Scientist: The site is a mostly helical patch on a VapC family toxin from Aquificota, part of a type II toxin-antitoxin system. It mixes greasy side chains, charged groups and exposed backbone. How does a nanobody cover the grease while repaying the polar groups for the water it displaces?

The target sequence is MKVLDTSVVFRLFDENAEHDLKEEIKQILFNERIFIPCEVIVELSYLLRTRLKKSKPEVVEIVSWLFLRENVELEPECLSALSLWKNSTLDKLVDALIIVKSKKRNCLLVTLDEEMFKVYSEI

The starting nanobody is QVQLVESGGGLVQAGGSLRLSCAASGFTIDVYITYWYRQAPGKEREWVAAISSSGGSTEYADSVKGRFTISRDNAKNTVYLQMNSLKPEDTAVYYCYVRDDDRYWGQGTQVTVSA

The predicted pose of the binder on its target:
Amino acid sequence: MKVLDTSVVFRLFDENAEHDLKEEIKQILFNERIFIPCEVIVELSYLLRTRLKKSKPEVVEIVSWLFLRENVELEPECLSALSLWKNSTLDKLVDALIIVKSKKRNCLLVTLDEEMFKVYSEI
Amino acid sequence: QVQLVESGGGLVQAGGSLRLSCAASGFTIDVYITYWYRQAPGKEREWVAAISSSGGSTEYADSVKGRFTISRDNAKNTVYLQMNSLKPEDTAVYYCYVRDDDRYWGQGTQVTVSA
């Protein structure tokens, strides 16, 4: 099993990346058992939003495509965080992940972010 | 409570068509990858098709490619499998599956294709 980091995964969507490199990464993604950490998905979402100007629904679709084959493994909280993020006013996926992890551990969230507090309290 | 309910199965002659539905309740399906699996008697469950959260990306098992089409209607909270040019080998129980932390499976719907 291989772990893909952000530098590898993001190259699939980078217009300036060489064709041969993209094909090599696609071969790994499609033909091998791989794991993509939640941290990579968080960083990918930031890059897609800021550099490629993708909307939240577009980012969720891109991540959905990465996991379309069951040979690609992810951490459980990541899908829950994407769902919360898409369906809320939260700007950053990392904030949704913090909320999901807090709820899963039955922890009280301490935050100075009013939007995080509101979203945490509603769920 | 979270539920996935398949419908649309039945008996059909070879060369015929069926459309399966997977209706979700207790959650919104529009952020999840949804799959169809099937299981013939005495065989292991096998993957048939997958659809991304918006429906923009789809994948198919080689055995059904060109004959089956997966689609979704997120406003109706439902995923579909259109099955054309059916063969006796397609006879199985068809399951809807949503990839989430808890991995939700439907009850299954029987498809029987007679020669």

Colleague: Every structure and outcome here is computed rather than measured, so each verdict on binding is a prediction from a scored model of the interface. Numbering runs sequentially along each chain, without an antibody scheme. Changes are always in the binder, and each mutant is compared with the template, the best design so far.

Scientist: What does S57L do in CDR2?

Colleague: It is predicted to be harmful. S57 lies against the target's W65 and makes a backbone hydrogen bond to its E61. Leucine might seem a good neighbor for tryptophan, but the mutant has no reliable placement on the target, perhaps because the larger side chain crowds the loop.

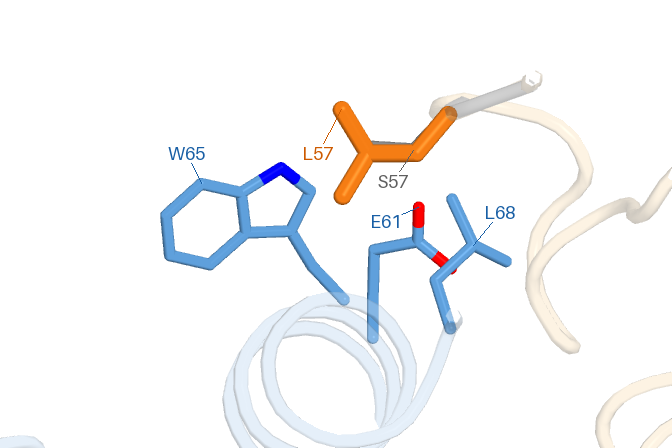
S57L laid onto the earlier pose near target E61, W65 and L68, with the old side chain gray, the new one orange and target residues blue. Throughout, dashed lines are the polar contacts of just the one model drawn; some don't hold up in repeat predictions, and the text doesn't count them.

Scientist: And Y35E together with S54D?

Colleague: That mutant is far inferior by the score, and its position is uncertain. Y35 in CDR1 hydrogen-bonds to the target backbone at F67 and L68 and rests on E70, while S54 in CDR2 bonds to the target's E61. Each change brings a negative charge toward a glutamate, so repulsion is plausible at either spot.

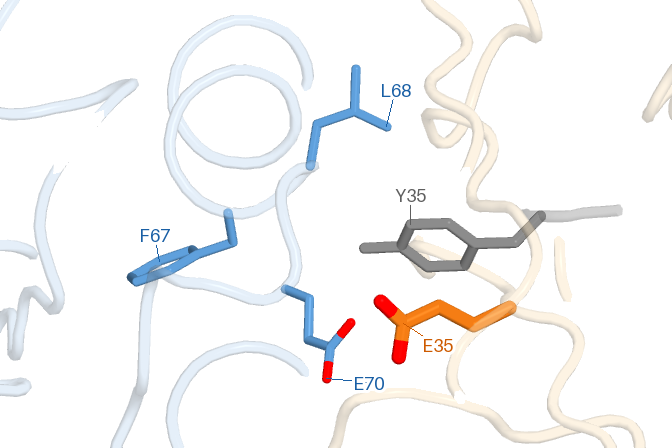
Y35E with target F67, L68 and E70.

Scientist: How about R99S in CDR3?

Colleague: It is predicted to be very harmful. R99 lies along the target's E70 and donates hydrogen bonds to the backbone of F67, R69 and V72. Serine presumably cannot reach that far, and no convincing complex forms in the model.

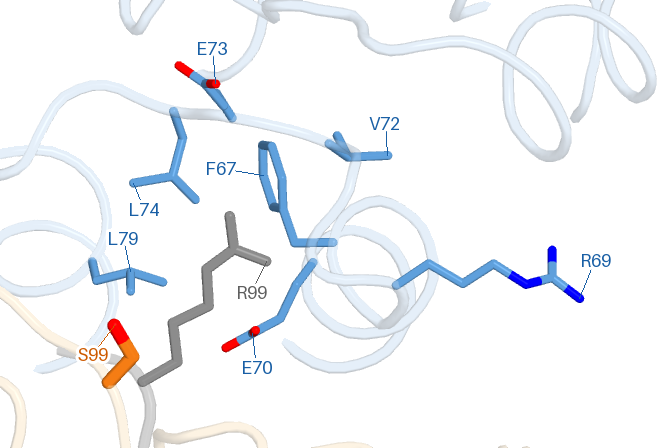
R99S laid onto the earlier pose, near target F67, R69, E70 and V72.

Scientist: What about A50W, at the base of CDR2?

Colleague: It is predicted to be harmless, with no real gain. Tryptophan sits against the target's L68 as alanine does. Binder R99 and R103 gain salt bridges to the target's E70, but I33 and Y35 lose contacts with its F67, so the shifts may cancel. The template keeps alanine.

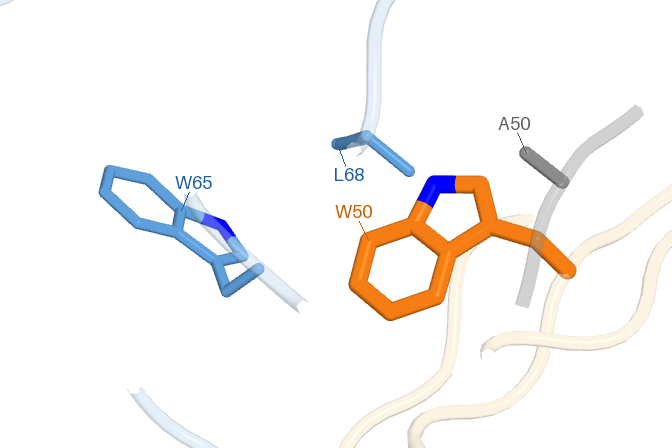
A50W with target W65 and L68.

Scientist: Suppose we take R99K.

Colleague: It is inferior by a wide margin in the score, with no trustworthy pose. Lysine keeps the charge, but its single amino group is a poor substitute for arginine's broad, flat guanidinium. I infer that bridging the target's backbone carbonyls takes more than a positive charge.

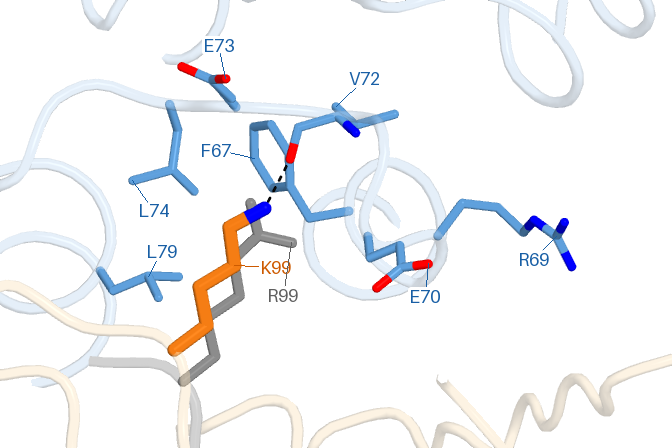
R99K with target F67, R69, E70 and V72.

Scientist: What happens with S52G in CDR2?

Colleague: The change is predicted to be strongly harmful. S52 hydrogen-bonds to the target's E61. Glycine removes the hydroxyl and may loosen the loop, and either could explain why the model cannot settle on a complex.

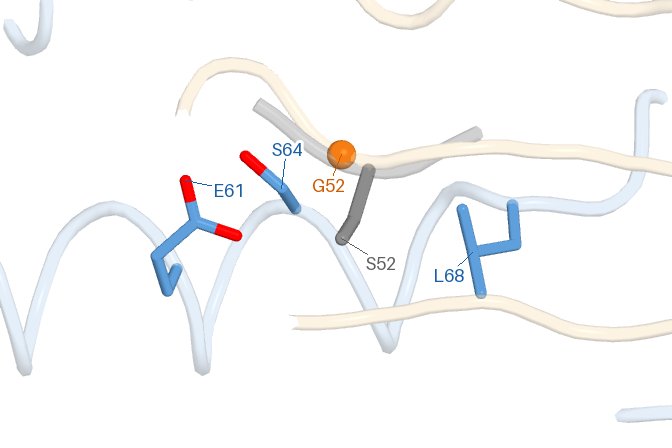
S52G with target E61, S64 and L68.

Scientist: And D30L with Y35T, both in CDR1?

Colleague: By the score, the pair is inferior. Leucine cannot keep D30's salt bridge to the target's K86, and threonine is probably too short for the backbone bonds Y35 makes. The placement is unreliable, and the two effects cannot be separated.

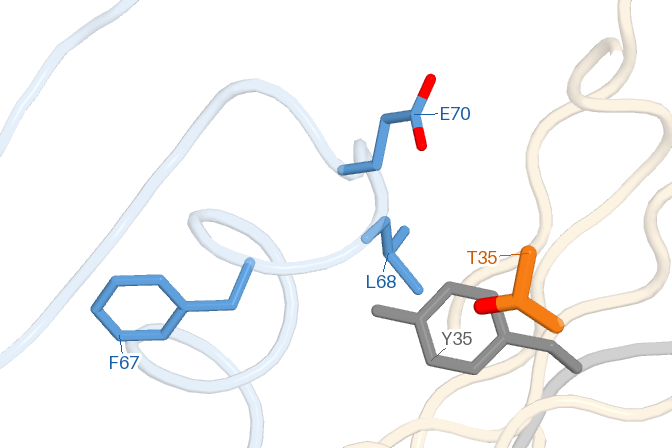
Y35T with target F67, L68 and E70.

Scientist: What if S57I accompanies R99K?

Colleague: Together they are predicted to be very harmful, leaving no dependable pose. Isoleucine adds bulk where serine meets the target's W65, and lysine again replaces the arginine that bonds to the target backbone. R99K does comparable damage alone, so this says little about S57I.

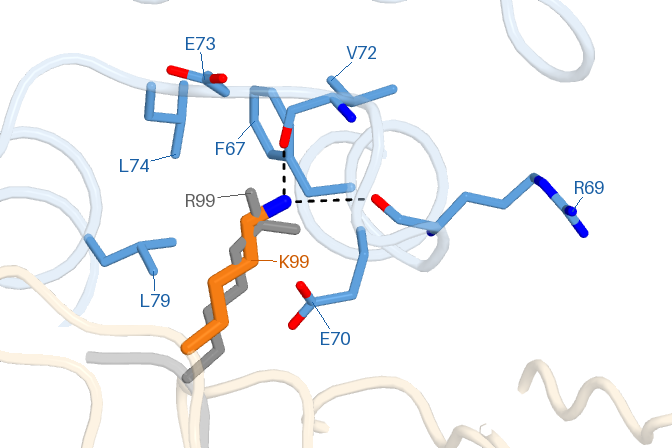
R99K with target F67, R69, E70 and V72.

Scientist: How does T34M fare in CDR1?

Colleague: It is predicted to be helpful, and becomes the template. Neither threonine nor methionine keeps steady contact with the target, and S57 even loses its packing on the target's W65, so contacts don't explain the gain. This position usually faces the nanobody core, where methionine might support the loop better.

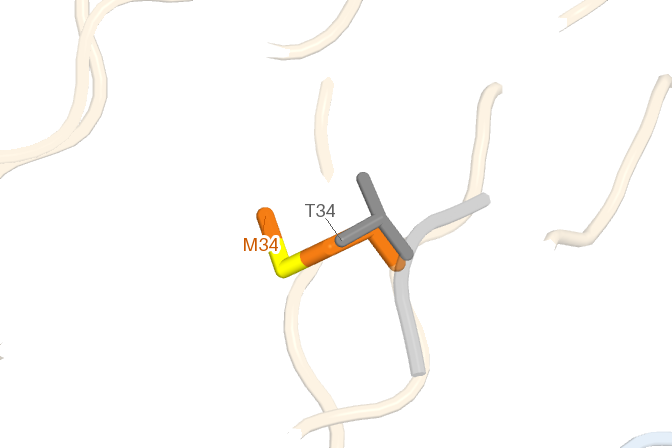
T34M, with no target residue close enough to be drawn.

Scientist: What comes of T28V plus S53K?

Colleague: The score rates that mutant as far inferior, and it has no credible pose. T28 in CDR1 has no lasting target contact, whereas S53 in CDR2 bonds to the target's E61 and S64 through both backbone and side chain. Lysine could complement a glutamate but may be too long here, though T28V could also contribute.

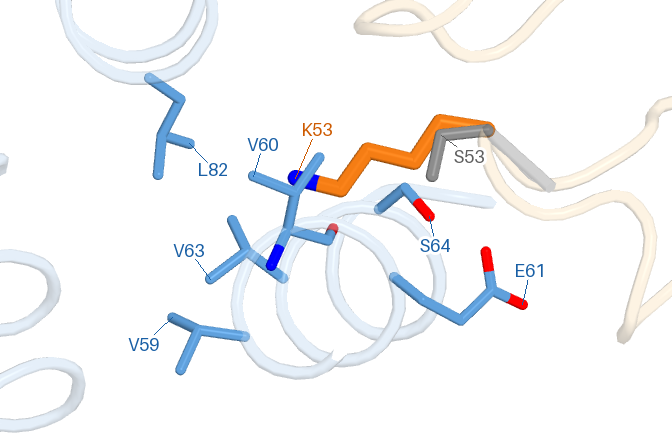
S53K laid onto the earlier pose, near target V60, E61, S64 and L82.

Scientist: And S57I by itself?

Colleague: It is predicted to be harmful. In this template S57 only grazes the target's E61, W65 and L68, yet isoleucine leaves the docking uncertain. As with leucine, a bulky hydrophobic side chain may disturb CDR2.

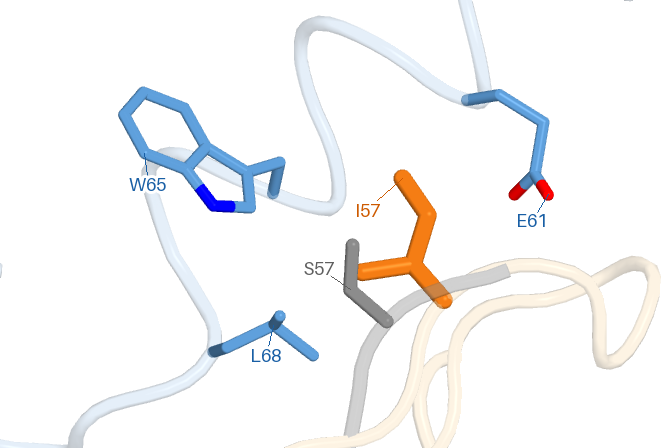
S57I with target E61, W65 and L68.

Scientist: What about G56L next door?

Colleague: That one is predicted to be harmless, about level with the template. Glycine just brushes the target's E61, and leucine leans against it. There seems to be room, but a greasy group offers a glutamate little. Glycine stays.

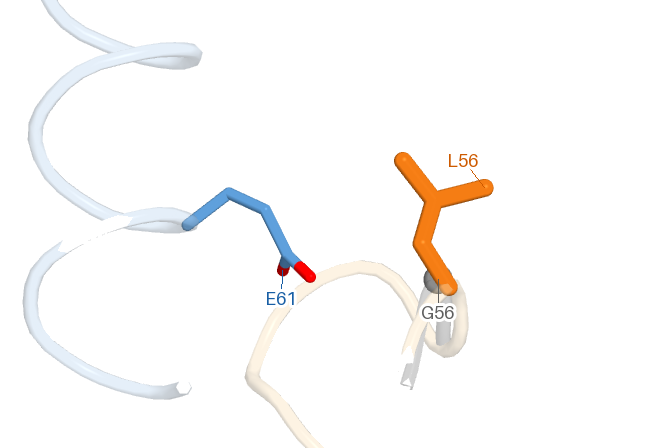
G56L with target E61.

Scientist: Then I51L, also in CDR2?

Colleague: It is greatly inferior by the score. I51 hardly meets the target's L68, so lost contact doesn't explain why the pose becomes unreliable. This side chain normally points inward, and different branching may shift the neighboring serines.

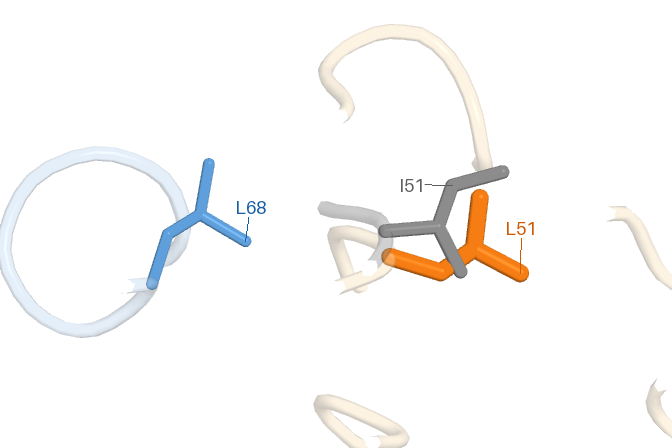
I51L with target L68.

Scientist: What do Y97H and D100K do in CDR3?

Colleague: The pair is superior by the score, and both join T34M in the template. Y97 only skims the target's E70, whereas histidine hydrogen-bonds to it. D100 gives up a hydrogen bond to the target's S80, and lysine lightly touches P76 and L79. Binder R103 also gains a salt bridge to the target's E70, and D30 a hydrogen bond to its N87. Better pairing with E70 may be the reason, but neither change appears alone.

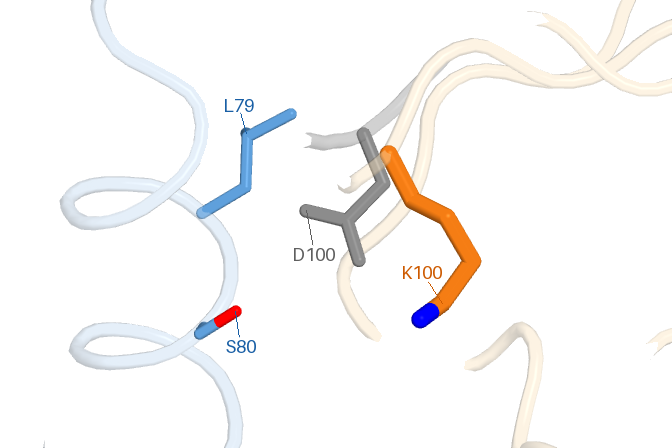
D100K with target L79 and S80.

Scientist: And Y35R combined with S52W?

Colleague: They are predicted to be severely harmful, with no well-defined complex. Arginine replaces the ring that rests on the target's E70 and the hydroxyl that bonds to nearby backbone. Tryptophan replaces a small hydrogen-bond partner of the target's E61. Either could spoil the fit.

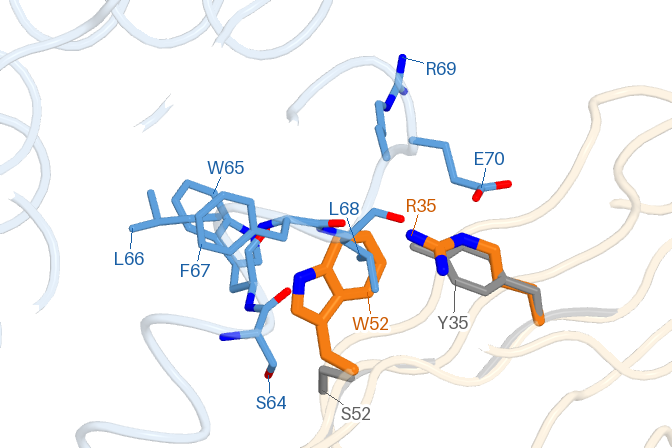
S52W and Y35R laid onto the earlier pose, near target S64, W65, F67, L68 and E70.

Scientist: How does I33V turn out in CDR1?

Colleague: It is predicted to be very helpful, and is carried into the template. Valine sits against the target's S64, F67 and L68, just as isoleucine does, while binder G56 gains a backbone hydrogen bond to the target's E61. Removing one carbon may let the binder seat more closely.

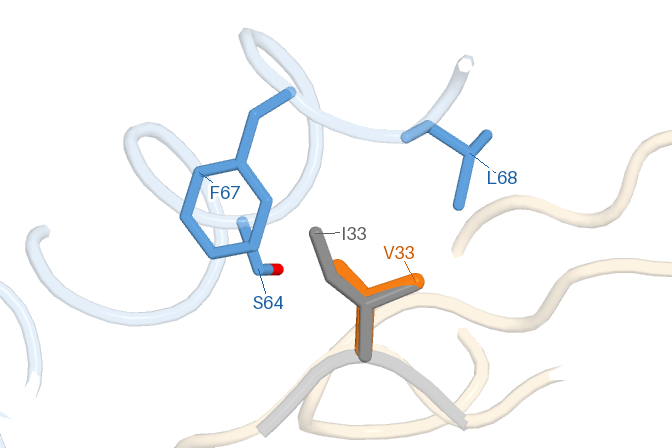
I33V with target S64, F67 and L68.

Scientist: What about V31W in the same loop?

Colleague: It is far inferior by the score. Valine nestles against the target's V60, S83 and K86, while tryptophan leaves V60 and reaches N87. Some contacts appear, including a bond from binder Y32 to the target's S83. But D30 loses its salt bridge to the target's K86, and Y35 and S53 lose backbone bonds with its L68 and E61, respectively. The large ring seems to push the binder out of register.

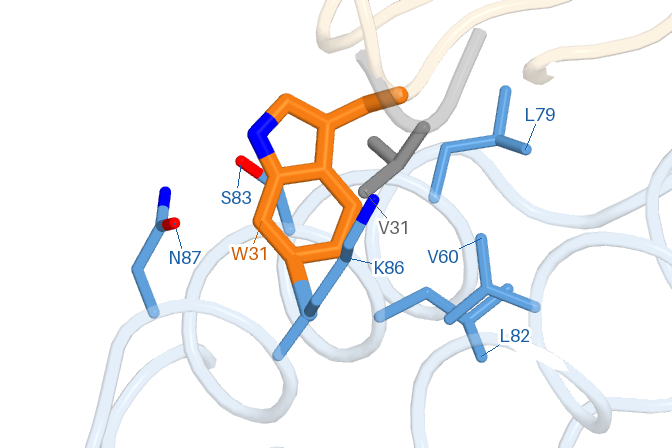
V31W with target V60, S83, K86 and N87.

Scientist: And G55A with R99K?

Colleague: The combination is predicted to be harmful. In CDR2, alanine grazes the target's E61 just as glycine does. Lysine keeps the backbone bond to the target's V72, but loses arginine's bond to F67 and its packing and salt bridge with E70. That fits R99K alone, although G55A may play a part.

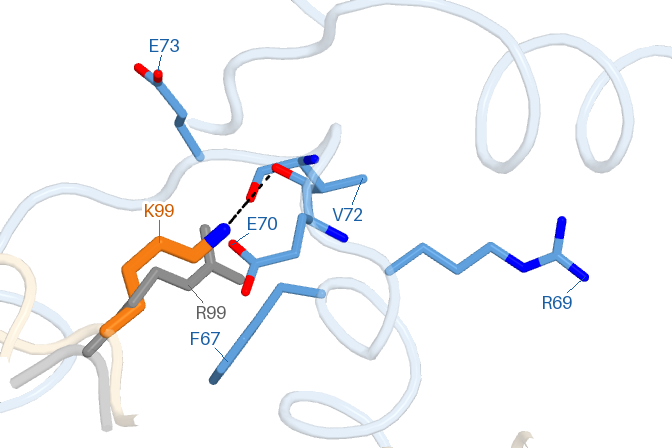
R99K with target F67, R69, E70 and V72.

Scientist: What does V33Y give?

Colleague: A mutant that is much inferior by the score and cannot be placed with confidence. Tyrosine probably overfills the space that valine occupies against the target's S64, F67 and L68, consistent with valine also outdoing isoleucine.

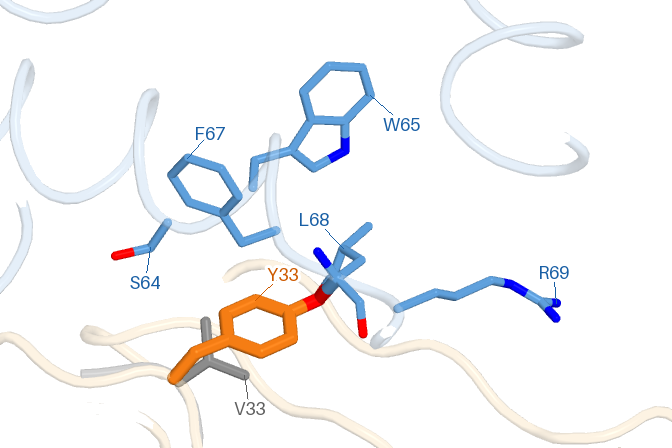
V33Y with target S64, W65, F67, L68 and R69.

Scientist: Which design is best overall?

Colleague: The one carrying I33V, T34M, Y97H and D100K. It is far superior to the start by the score, with a confidently predicted interface.

Its sequence is QVQLVESGGGLVQAGGSLRLSCAASGFTIDVYVMYWYRQAPGKEREWVAAISSSGGSTEYADSVKGRFTISRDNAKNTVYLQMNSLKPEDTAVYYCHVRKDDRYWGQGTQVTVSA

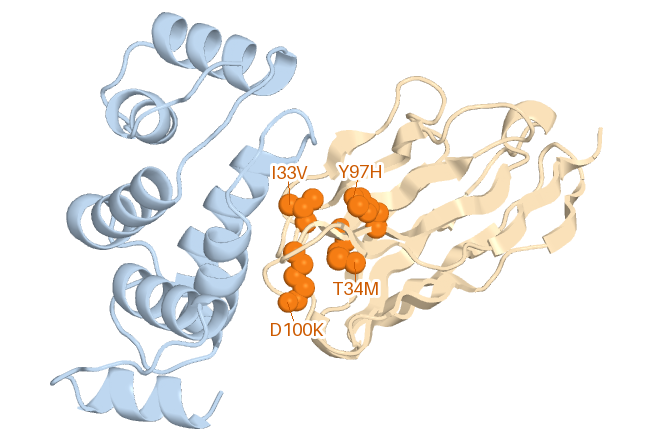
The whole final complex, with the target pale blue, the binder pale orange and the side chains that differ from the start as orange spheres.

Scientist: So what does this target want from a binder?

Colleague: The predictions favor compact hydrophobic side chains in CDR1: V33 against the target's S64, F67 and L68, and V31 against its V60, S83 and K86. They favor small hydrogen-bond donors around the target's E61, supplied by binder S52, S53 and S54. Arginine at 99 holds the target backbone and E70, a glutamate also met by binder Y35, Y37, H97 and R103. Binder D30 and E59 pair with the target's K86 and R69. Behind the interface, methionine is preferred at 34 and isoleucine at 51.

They disfavor large aromatic rings at 31 and 33, bulky hydrophobics at 57, glycine at 52, and serine or lysine at 99. Replacing D30, Y35, S53 or S54 also looks risky, though that evidence comes only from paired changes. Extra bulk at 50 or 56 is tolerated but brings no predicted gain.